Q: The target is a DUF3368 domain-containing protein from unclassified Ignavibacteria: MEVIINSSPLISLAILDRLHLLNDLFEKVFIAKSVFNEVTGIEKPFSERLKFFATDLIIKAENRIAVNILSKEIDLGEAETIIIALEKKLPCIILDDYKARKYAQLNGLKVIGTIGVLIKAKQIGKITNVKNELDVLIKNKIRISESLYNKALVLSNET

The starting minibinder is: MKKIKIKVTIDGKTYTRTINSKKGILFIFSKDKVYVFISKGDKLIFFLSGDKGKLSPAELDVSELSSINLSEEELKKLEEEFKKN

Backbone model:
């Protein structure tokens, strides 16, 4: 299965030191050029690790007008990520932001978040506990609501 | 909340989507064109992207509708309205 991934899930996986899970779960991973630029800028904490991981995965949306239209409602990286998925007819997109997920779903895309990636990784035996990964994200200032945290534990059978 | 079902036929392929009451932007890609539908309350704004000319939106009043069914012929008429600008 081929997927495209946005900034927030990339940063979260980098925090966890688990970018490799993307290769374990998916046959091909794409990263929008604007997402790459966003996460690998000067003084970004994971810039070198993300450059090493992402350099051969970068792609640009061809329809820049569609990107510009959508980017008035959501961040540029999110907009480009969605437009690339539609252009390439990708079955799945990795997004965390609620508003961006809604636009992707409206356009017929299957959406998973960082937590969905972690649940899939547990299902194939690549991580042991989703709870432990979420606790690391929270310790590193990633916002995860109590409702979402509890849902993740239910879905991963860690209640 | 009001839901509007949009059924659109392009190049013999039918797309069905549902737009909820607030804002929605729908993109349908067909070869070198993209059809964009923007929901703004009781109005649906349509425009075509990918042509080299100017893009002019057309508005559809959907306040009394629960569904919109756009055939290839109706889309062609909307595309011709874009070319007037």
């Amino acid at each position: 299965m081929e997927v495209i991934i946005n900034s927030s899930p990339l940063i979260s996986l980098a925090i966890l030191d688990r970018l490799h899970l993307l290769n374990d779960l998916f046959e091909k991973v794409f990263i929008a050029k604007s997402v790459f630029n966003e996460v690998t800028g000067i003084e970004k904490p994971f810039s070198e690790r993300l450059k090493f991981f992402a350099t051969d995965l970068i792609i640009k949306a061809e329809n820049r007008i569609a990107v510009n239209i959508l980017s008035k409602e959501i961040d540029l990286g999110e907009a480009e990520t969605i437009i690339i998925a539609l252009e390439k007819k990708l079955p799945c997109i990795i997004l965390d932001d609620y508003k961006a997920r809604k636009y992707a779903q409206l356009n017929g895309l299957k959406v998973i978040g960082t937590i969905g990636v972690l649940i899939k990784a547990k299902q194939i035996g690549k991580i042991t506990n989703v709870k432990n990964e979420l606790d690391v994200l929270i310790k590193n200032k990633i916002r995860i609501s109590e409702s979402l945290y509890n849902k993740a534990l239910v879905l991963s059978n860690e209640t | 909340m009001k839901k509007i079902k949009i059924k659109v036929t392009i190049d013999g392929k039918t797309y069905t989507r549902t737009i909820n009451s607030k804002k929605g932007i729908l993109f349908i890609f067909s070869k070198d064109k993209v059809y964009v539908f923007i929901s703004k309350g009781d109005k649906l704004i349509f425009f075509l992207s990918g042509d080299k000319g100017k893009l002019s939106p057309a508005e559809l009043d959907v306040s009394e509708l629960s569904s919109i069914n756009l055939s290839e012929e109706e889309l062609k008429k909307l595309e011709e309205e874009f070319k007037k600008n």

How does it sit?

A: Every structure and outcome here is predicted, not measured. The binder lays strand 3 against a largely helical surface. Its F27 rests among target A66, L70, I83 and L86, flanked by binder I25 and F29, and the backbones of I25 and F27 hydrogen-bond to target N107. On strand 5, S49 hydrogen-bonds to target N63.

Q: What does L26K, in the binder's strand 3, do?

A: It is inferior by the score, so the start remains the incumbent, the best design so far. L26 lies against target N107. A charged lysine may replace that packing poorly, but there is no reliable pose to check.

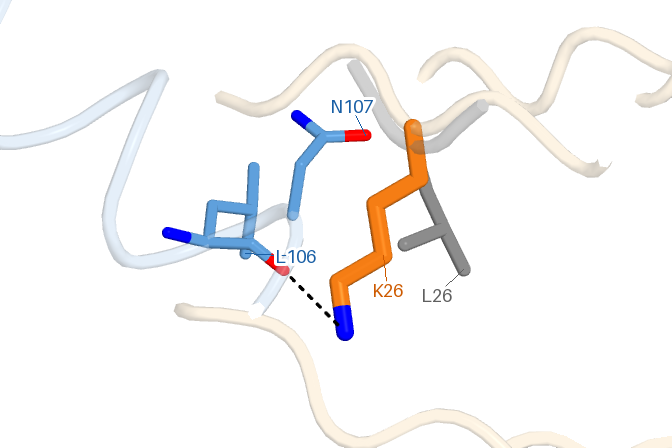
L26K beside target L106 and N107, with the old side chain gray, the new one orange and target residues blue. Each close-up shows one of several predicted models, with close polar atoms joined by dashes; a bond that most other predictions lack is treated as absent in the text.

Q: And F47D, in strand 5?

A: It is about level by the score, and the incumbent stays. F47 has no steady target contact and aspartate only grazes target I69, which may explain why such different chemistry matters so little.

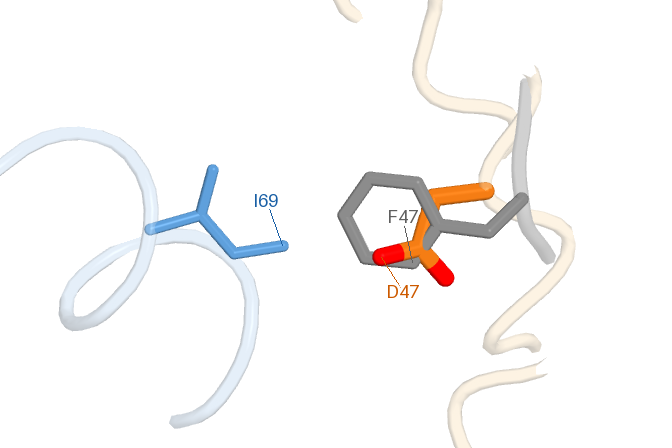
F47D beside target I69.

Q: What about G50D/D51T, where strand 5 becomes a loop?

A: This design is far superior by the score and becomes the incumbent. Neither old residue steadily touches the target. Now the D50 backbone hydrogen-bonds to target N63, and T51 brushes target E62 and N63. Binder F82 also gains contacts with target I65 and N68, although F29 and S49 lose some packing. Replacing flexible glycine may steady the backbone, but neither edit can be credited alone.

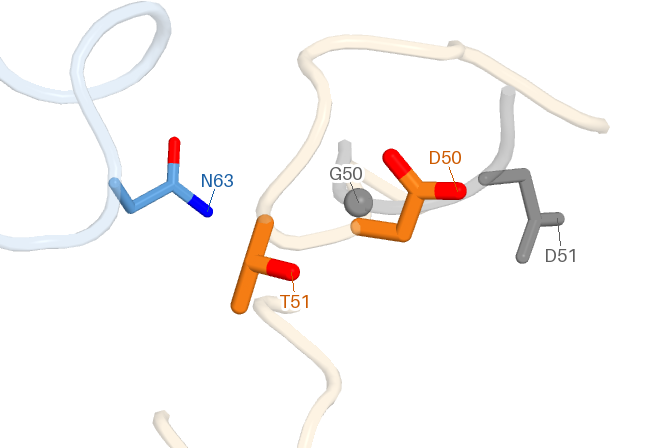
G50D/D51T beside target N63.

Q: How does the neighboring S49A fare?

A: It is predicted to stabilize the complex and is kept. In the incumbent, serine only skims target N63 and I65, whereas alanine bonds to N63 through its backbone. Binder K23 also gains a salt bridge to target E73, and binder L55 packs against target I65. Shedding the hydroxyl may let the strand settle closer.

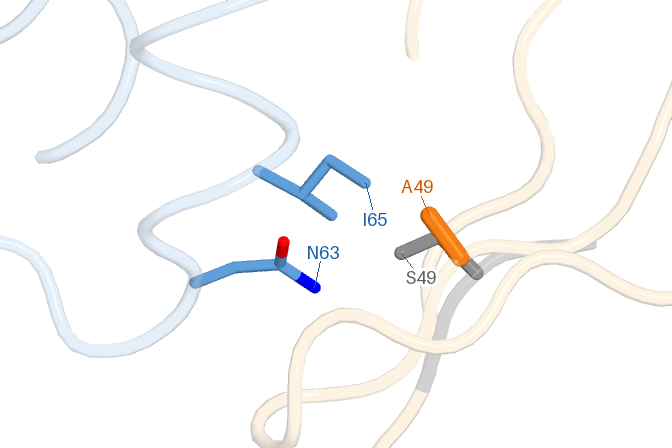
S49A near target N63 and I65.

Q: What comes of L55A/P57S/N69E, in binder strands 6 and 7?

A: The design is superior by the score, so all three carry forward. Alanine keeps little of leucine's contact with target I65, and the other two positions have no steady contact before or after. Binder A49 now packs against I65, while V34 and the D50 backbone engage target N63, though I19, K23 and L26 lose packing. Trimming L55 might make room for strand 5, but its effect is not isolated.

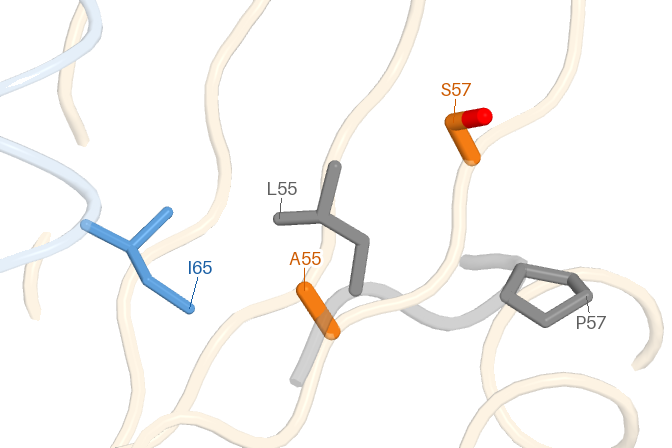
L55A/P57S with target I65.

Q: And V34L/A49S/D50F/T51P, spanning strands 4 and 5 and the loop?

A: It is predicted to destabilize the complex greatly and is dropped. Binder position 34 shifts from target N63 to A66, positions 49 and 50 lose their backbone bonds to N63, and proline loses T51's packing against target E62 and N63. Together the edits seem to pull this edge off the target loop.

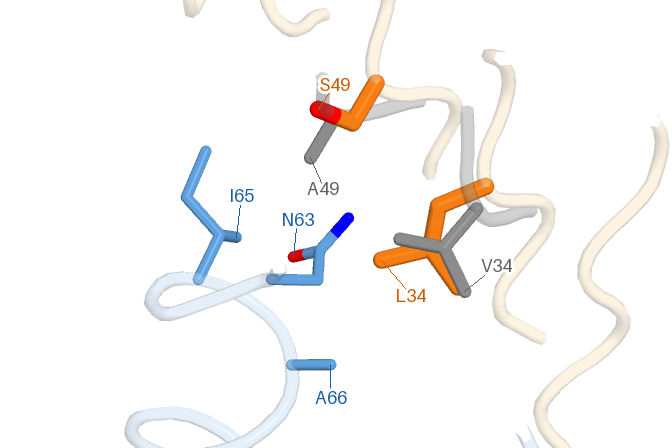
V34L/A49S near target N63, I65 and A66.

Q: What happens with F27Y/V34L/A49L, across strands 3 to 5?

A: It is far inferior by the score, and the incumbent stands. Y27 retains phenylalanine's contacts and adds hydrogen bonds to the backbone of target A66 and L70, while L34 adds packing against A66. L49 still touches target I65, but the backbone bonds from positions 49 and 50 to target N63 vanish, as does the packing of V36 and F47 against target I69. Leucine may be too bulky at 49, though any of the edits could contribute.

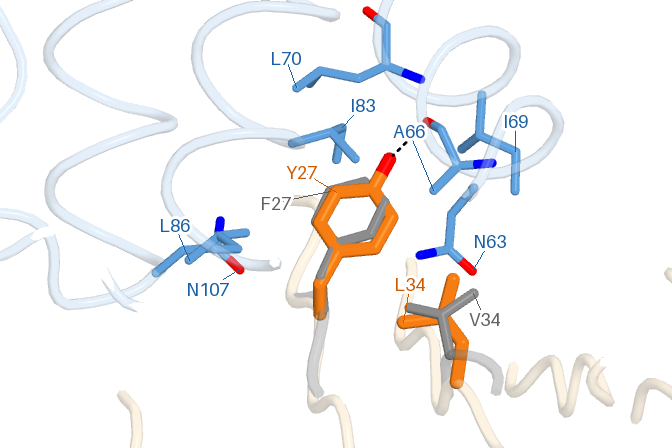
F27Y/V34L among target N63, A66, L70, I83 and L86.

Q: How about F29A/I38V/K54M, in strands 3, 4 and 6?

A: The prediction is strong destabilization, so it is discarded. No dependable pose emerges. In the incumbent, F29 covers target A66, I83, L86 and E87, while I38 and K54 hardly reach the target. Losing the ring is the likeliest cause, though unproven.

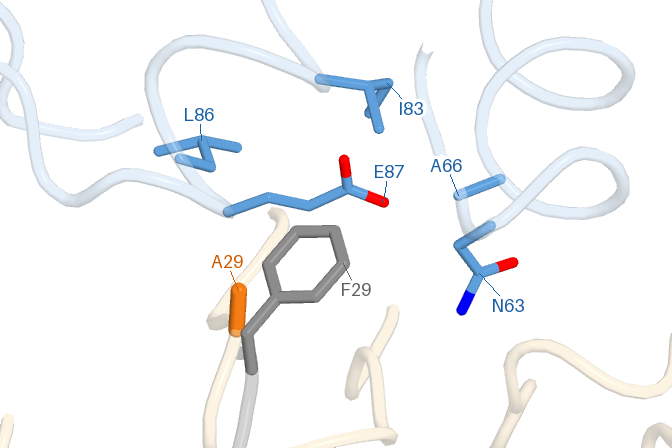
F29A near target A66, I83, L86 and E87.

Q: And L26N/F27V/I38W/T51K, in strands 3 and 4 and the loop after strand 5?

A: By the score it is far inferior, leaving the incumbent in place. Its placement is uncertain. Valine probably cannot fill F27's hydrophobic site, but the edits also alter L26, which meets target L106, and T51, which meets target E62 and N63, and they add bulk at 38.

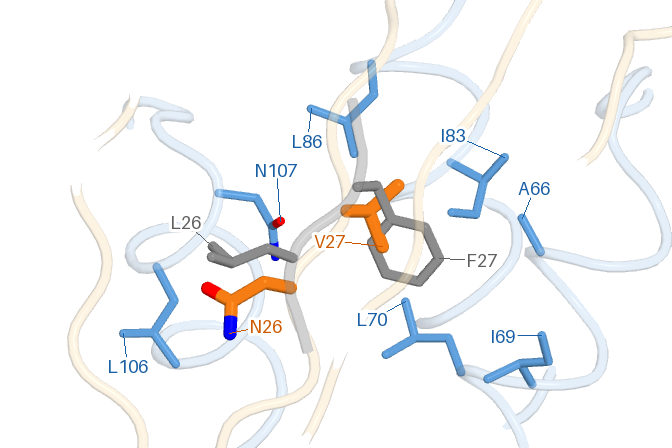
F27V/L26N among target A66, L70, I83, L86 and L106.

Q: What does F27L/F29L/A49G/A55Q do, in strands 3, 5 and 6?

A: It is predicted to destabilize the complex sharply and is not kept. With no trustworthy pose, the reason is an inference: leucines may cover target I83 and L86 less fully than the rings do, and glycine may loosen the backbone that bonds to target N63.

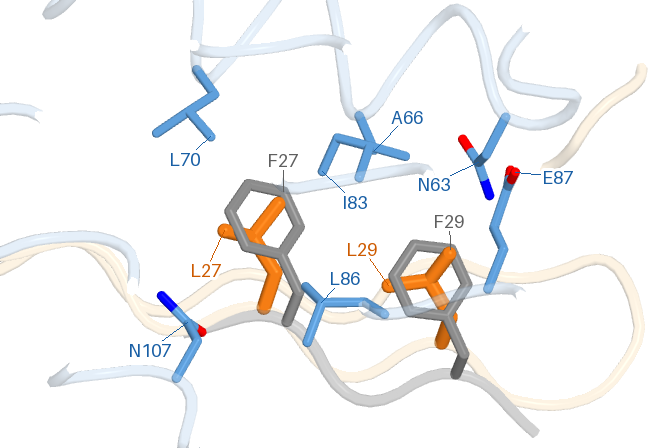
F27L/F29L among target A66, L70, I83, L86 and E87.

Q: What about I25L/L26E/F27M/A49E, in strands 3 and 5?

A: The incumbent is far superior by the score and stays. The new design cannot be placed with confidence. It reshapes I25, which packs against target I69 and Y103, swaps the F27 ring for a flexible chain, and puts charges where L26 and A49 meet hydrophobic target L106 and I65. Any of these could be costly.

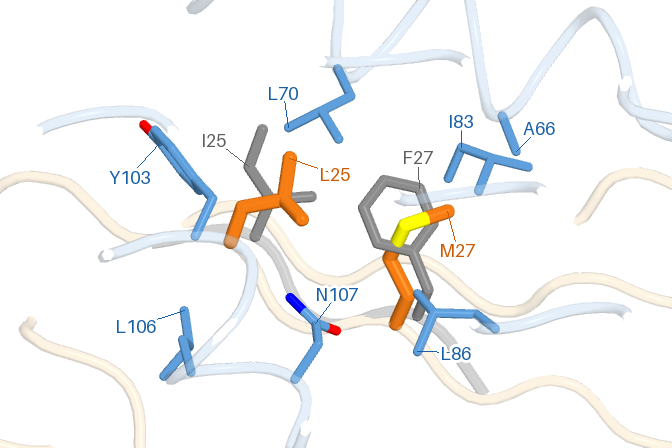
F27M/I25L laid onto the earlier design's pose, near target L70, I83, Y103 and N107.

Q: How does V36I/F46I/F47I/L60I fare, across strands 4 to 6?

A: It is predicted to stabilize the complex and becomes the incumbent. I36 keeps valine's contact with target I69 and also reaches target A66. I47 only grazes I69, where F47 packs, and binder V34 leaves target N63. Positions 46 and 60 make no steady contact either way. The extra carbon at 36 may fill a gap, although changes within the binder's fold could matter too.

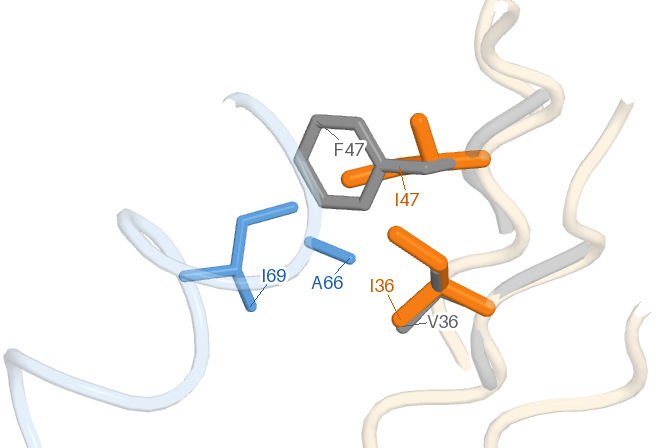
V36I/F47I beside target A66 and I69.

Q: And F27W/F29N, in strand 3?

A: That design is far inferior by the score and is set aside. It has no convincing pose. Tryptophan may crowd F27's site, and polar asparagine may poorly replace F29 against target L86 and E87. The two effects cannot be separated.

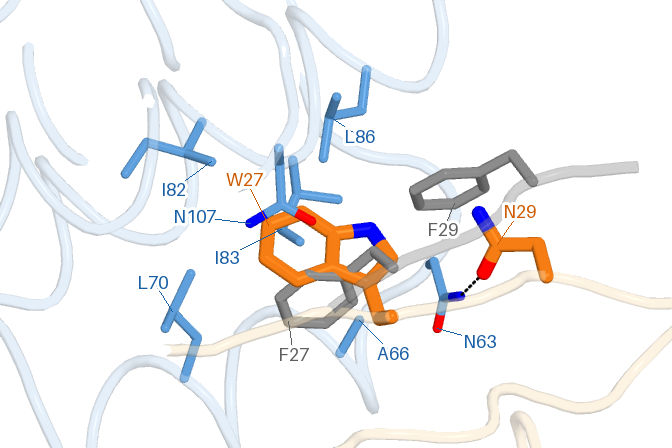
F27W/F29N among target A66, L70, I83 and L86.

Q: What comes of I19L/S71G, in strand 2 and a loop?

A: It is superior by the score, and both edits are kept. L19 packs against target L106 just as isoleucine does, and neither residue at binder position 71 has a steady contact. Binder R17 gains packing against L106, suggesting a small adjustment of strand 2, but the contacts explain little more.

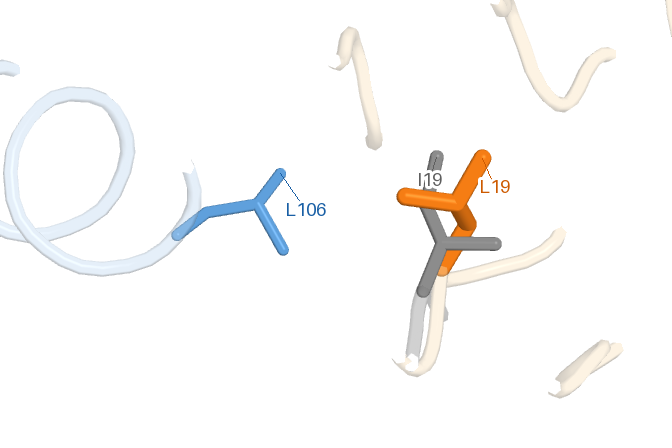
I19L beside target L106.

Q: What about R17Q/G24E/I25V/L26P, from strand 2 through the loop into strand 3?

A: It is predicted to destabilize the complex severely, so the incumbent holds. The new contacts are unknown for lack of a reliable pose. R17 hydrogen-bonds to the backbone of target L106, G24 skims target Y103 and L106, and I25 and L26 engage target N107. Proline suits strands poorly and may distort this stretch, though the other edits could share the blame.

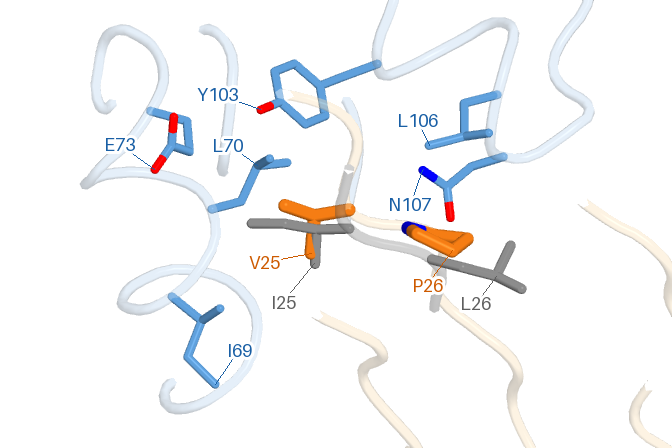
I25V/L26P laid onto the earlier design's pose, near target I69, Y103, L106 and N107.

Q: Which design is best overall?

A: The one carrying I19L/V36I/F46I/F47I/S49A/G50D/D51T/L55A/P57S/L60I/N69E/S71G. It is far superior to the start by the score, with a confidently predicted interface: MKKIKIKVTIDGKTYTRTLNSKKGILFIFSKDKVYIFISKGDKLIIILADTKGKASSAEIDVSELSSIELGEEELKKLEEEFKKN

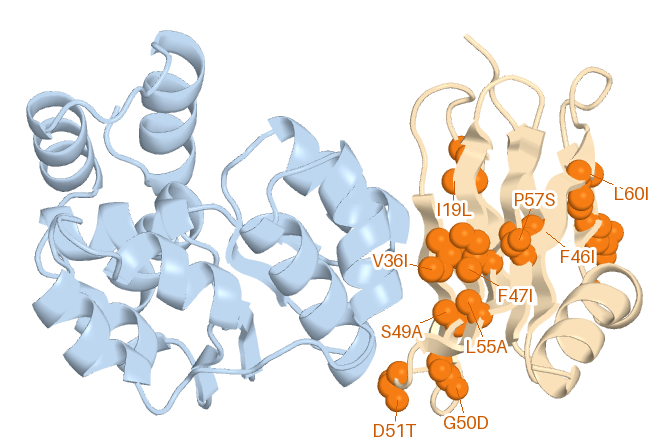
The final complex, with the target pale blue, the binder pale orange and side chains that differ from the start as orange spheres.

Q: What does this target want from a binder?

A: The predictions favor a hydrophobic strand carrying I25, L26, F27 and F29, with backbone bonds to target N107 and both rings against the target's helices. They also favor a second anchor at target N63, formed by small A49, the D50 backbone and T51. Around these, aliphatic I36 covers target A66 and I69, while L19 and R17 meet target L106.

They disfavor lysine at binder position 26 and combinations that break the backbone bonds to target N63. Every design replacing F27 or F29 fares far worse, though always alongside other edits, so keeping both phenylalanines is the better-supported choice.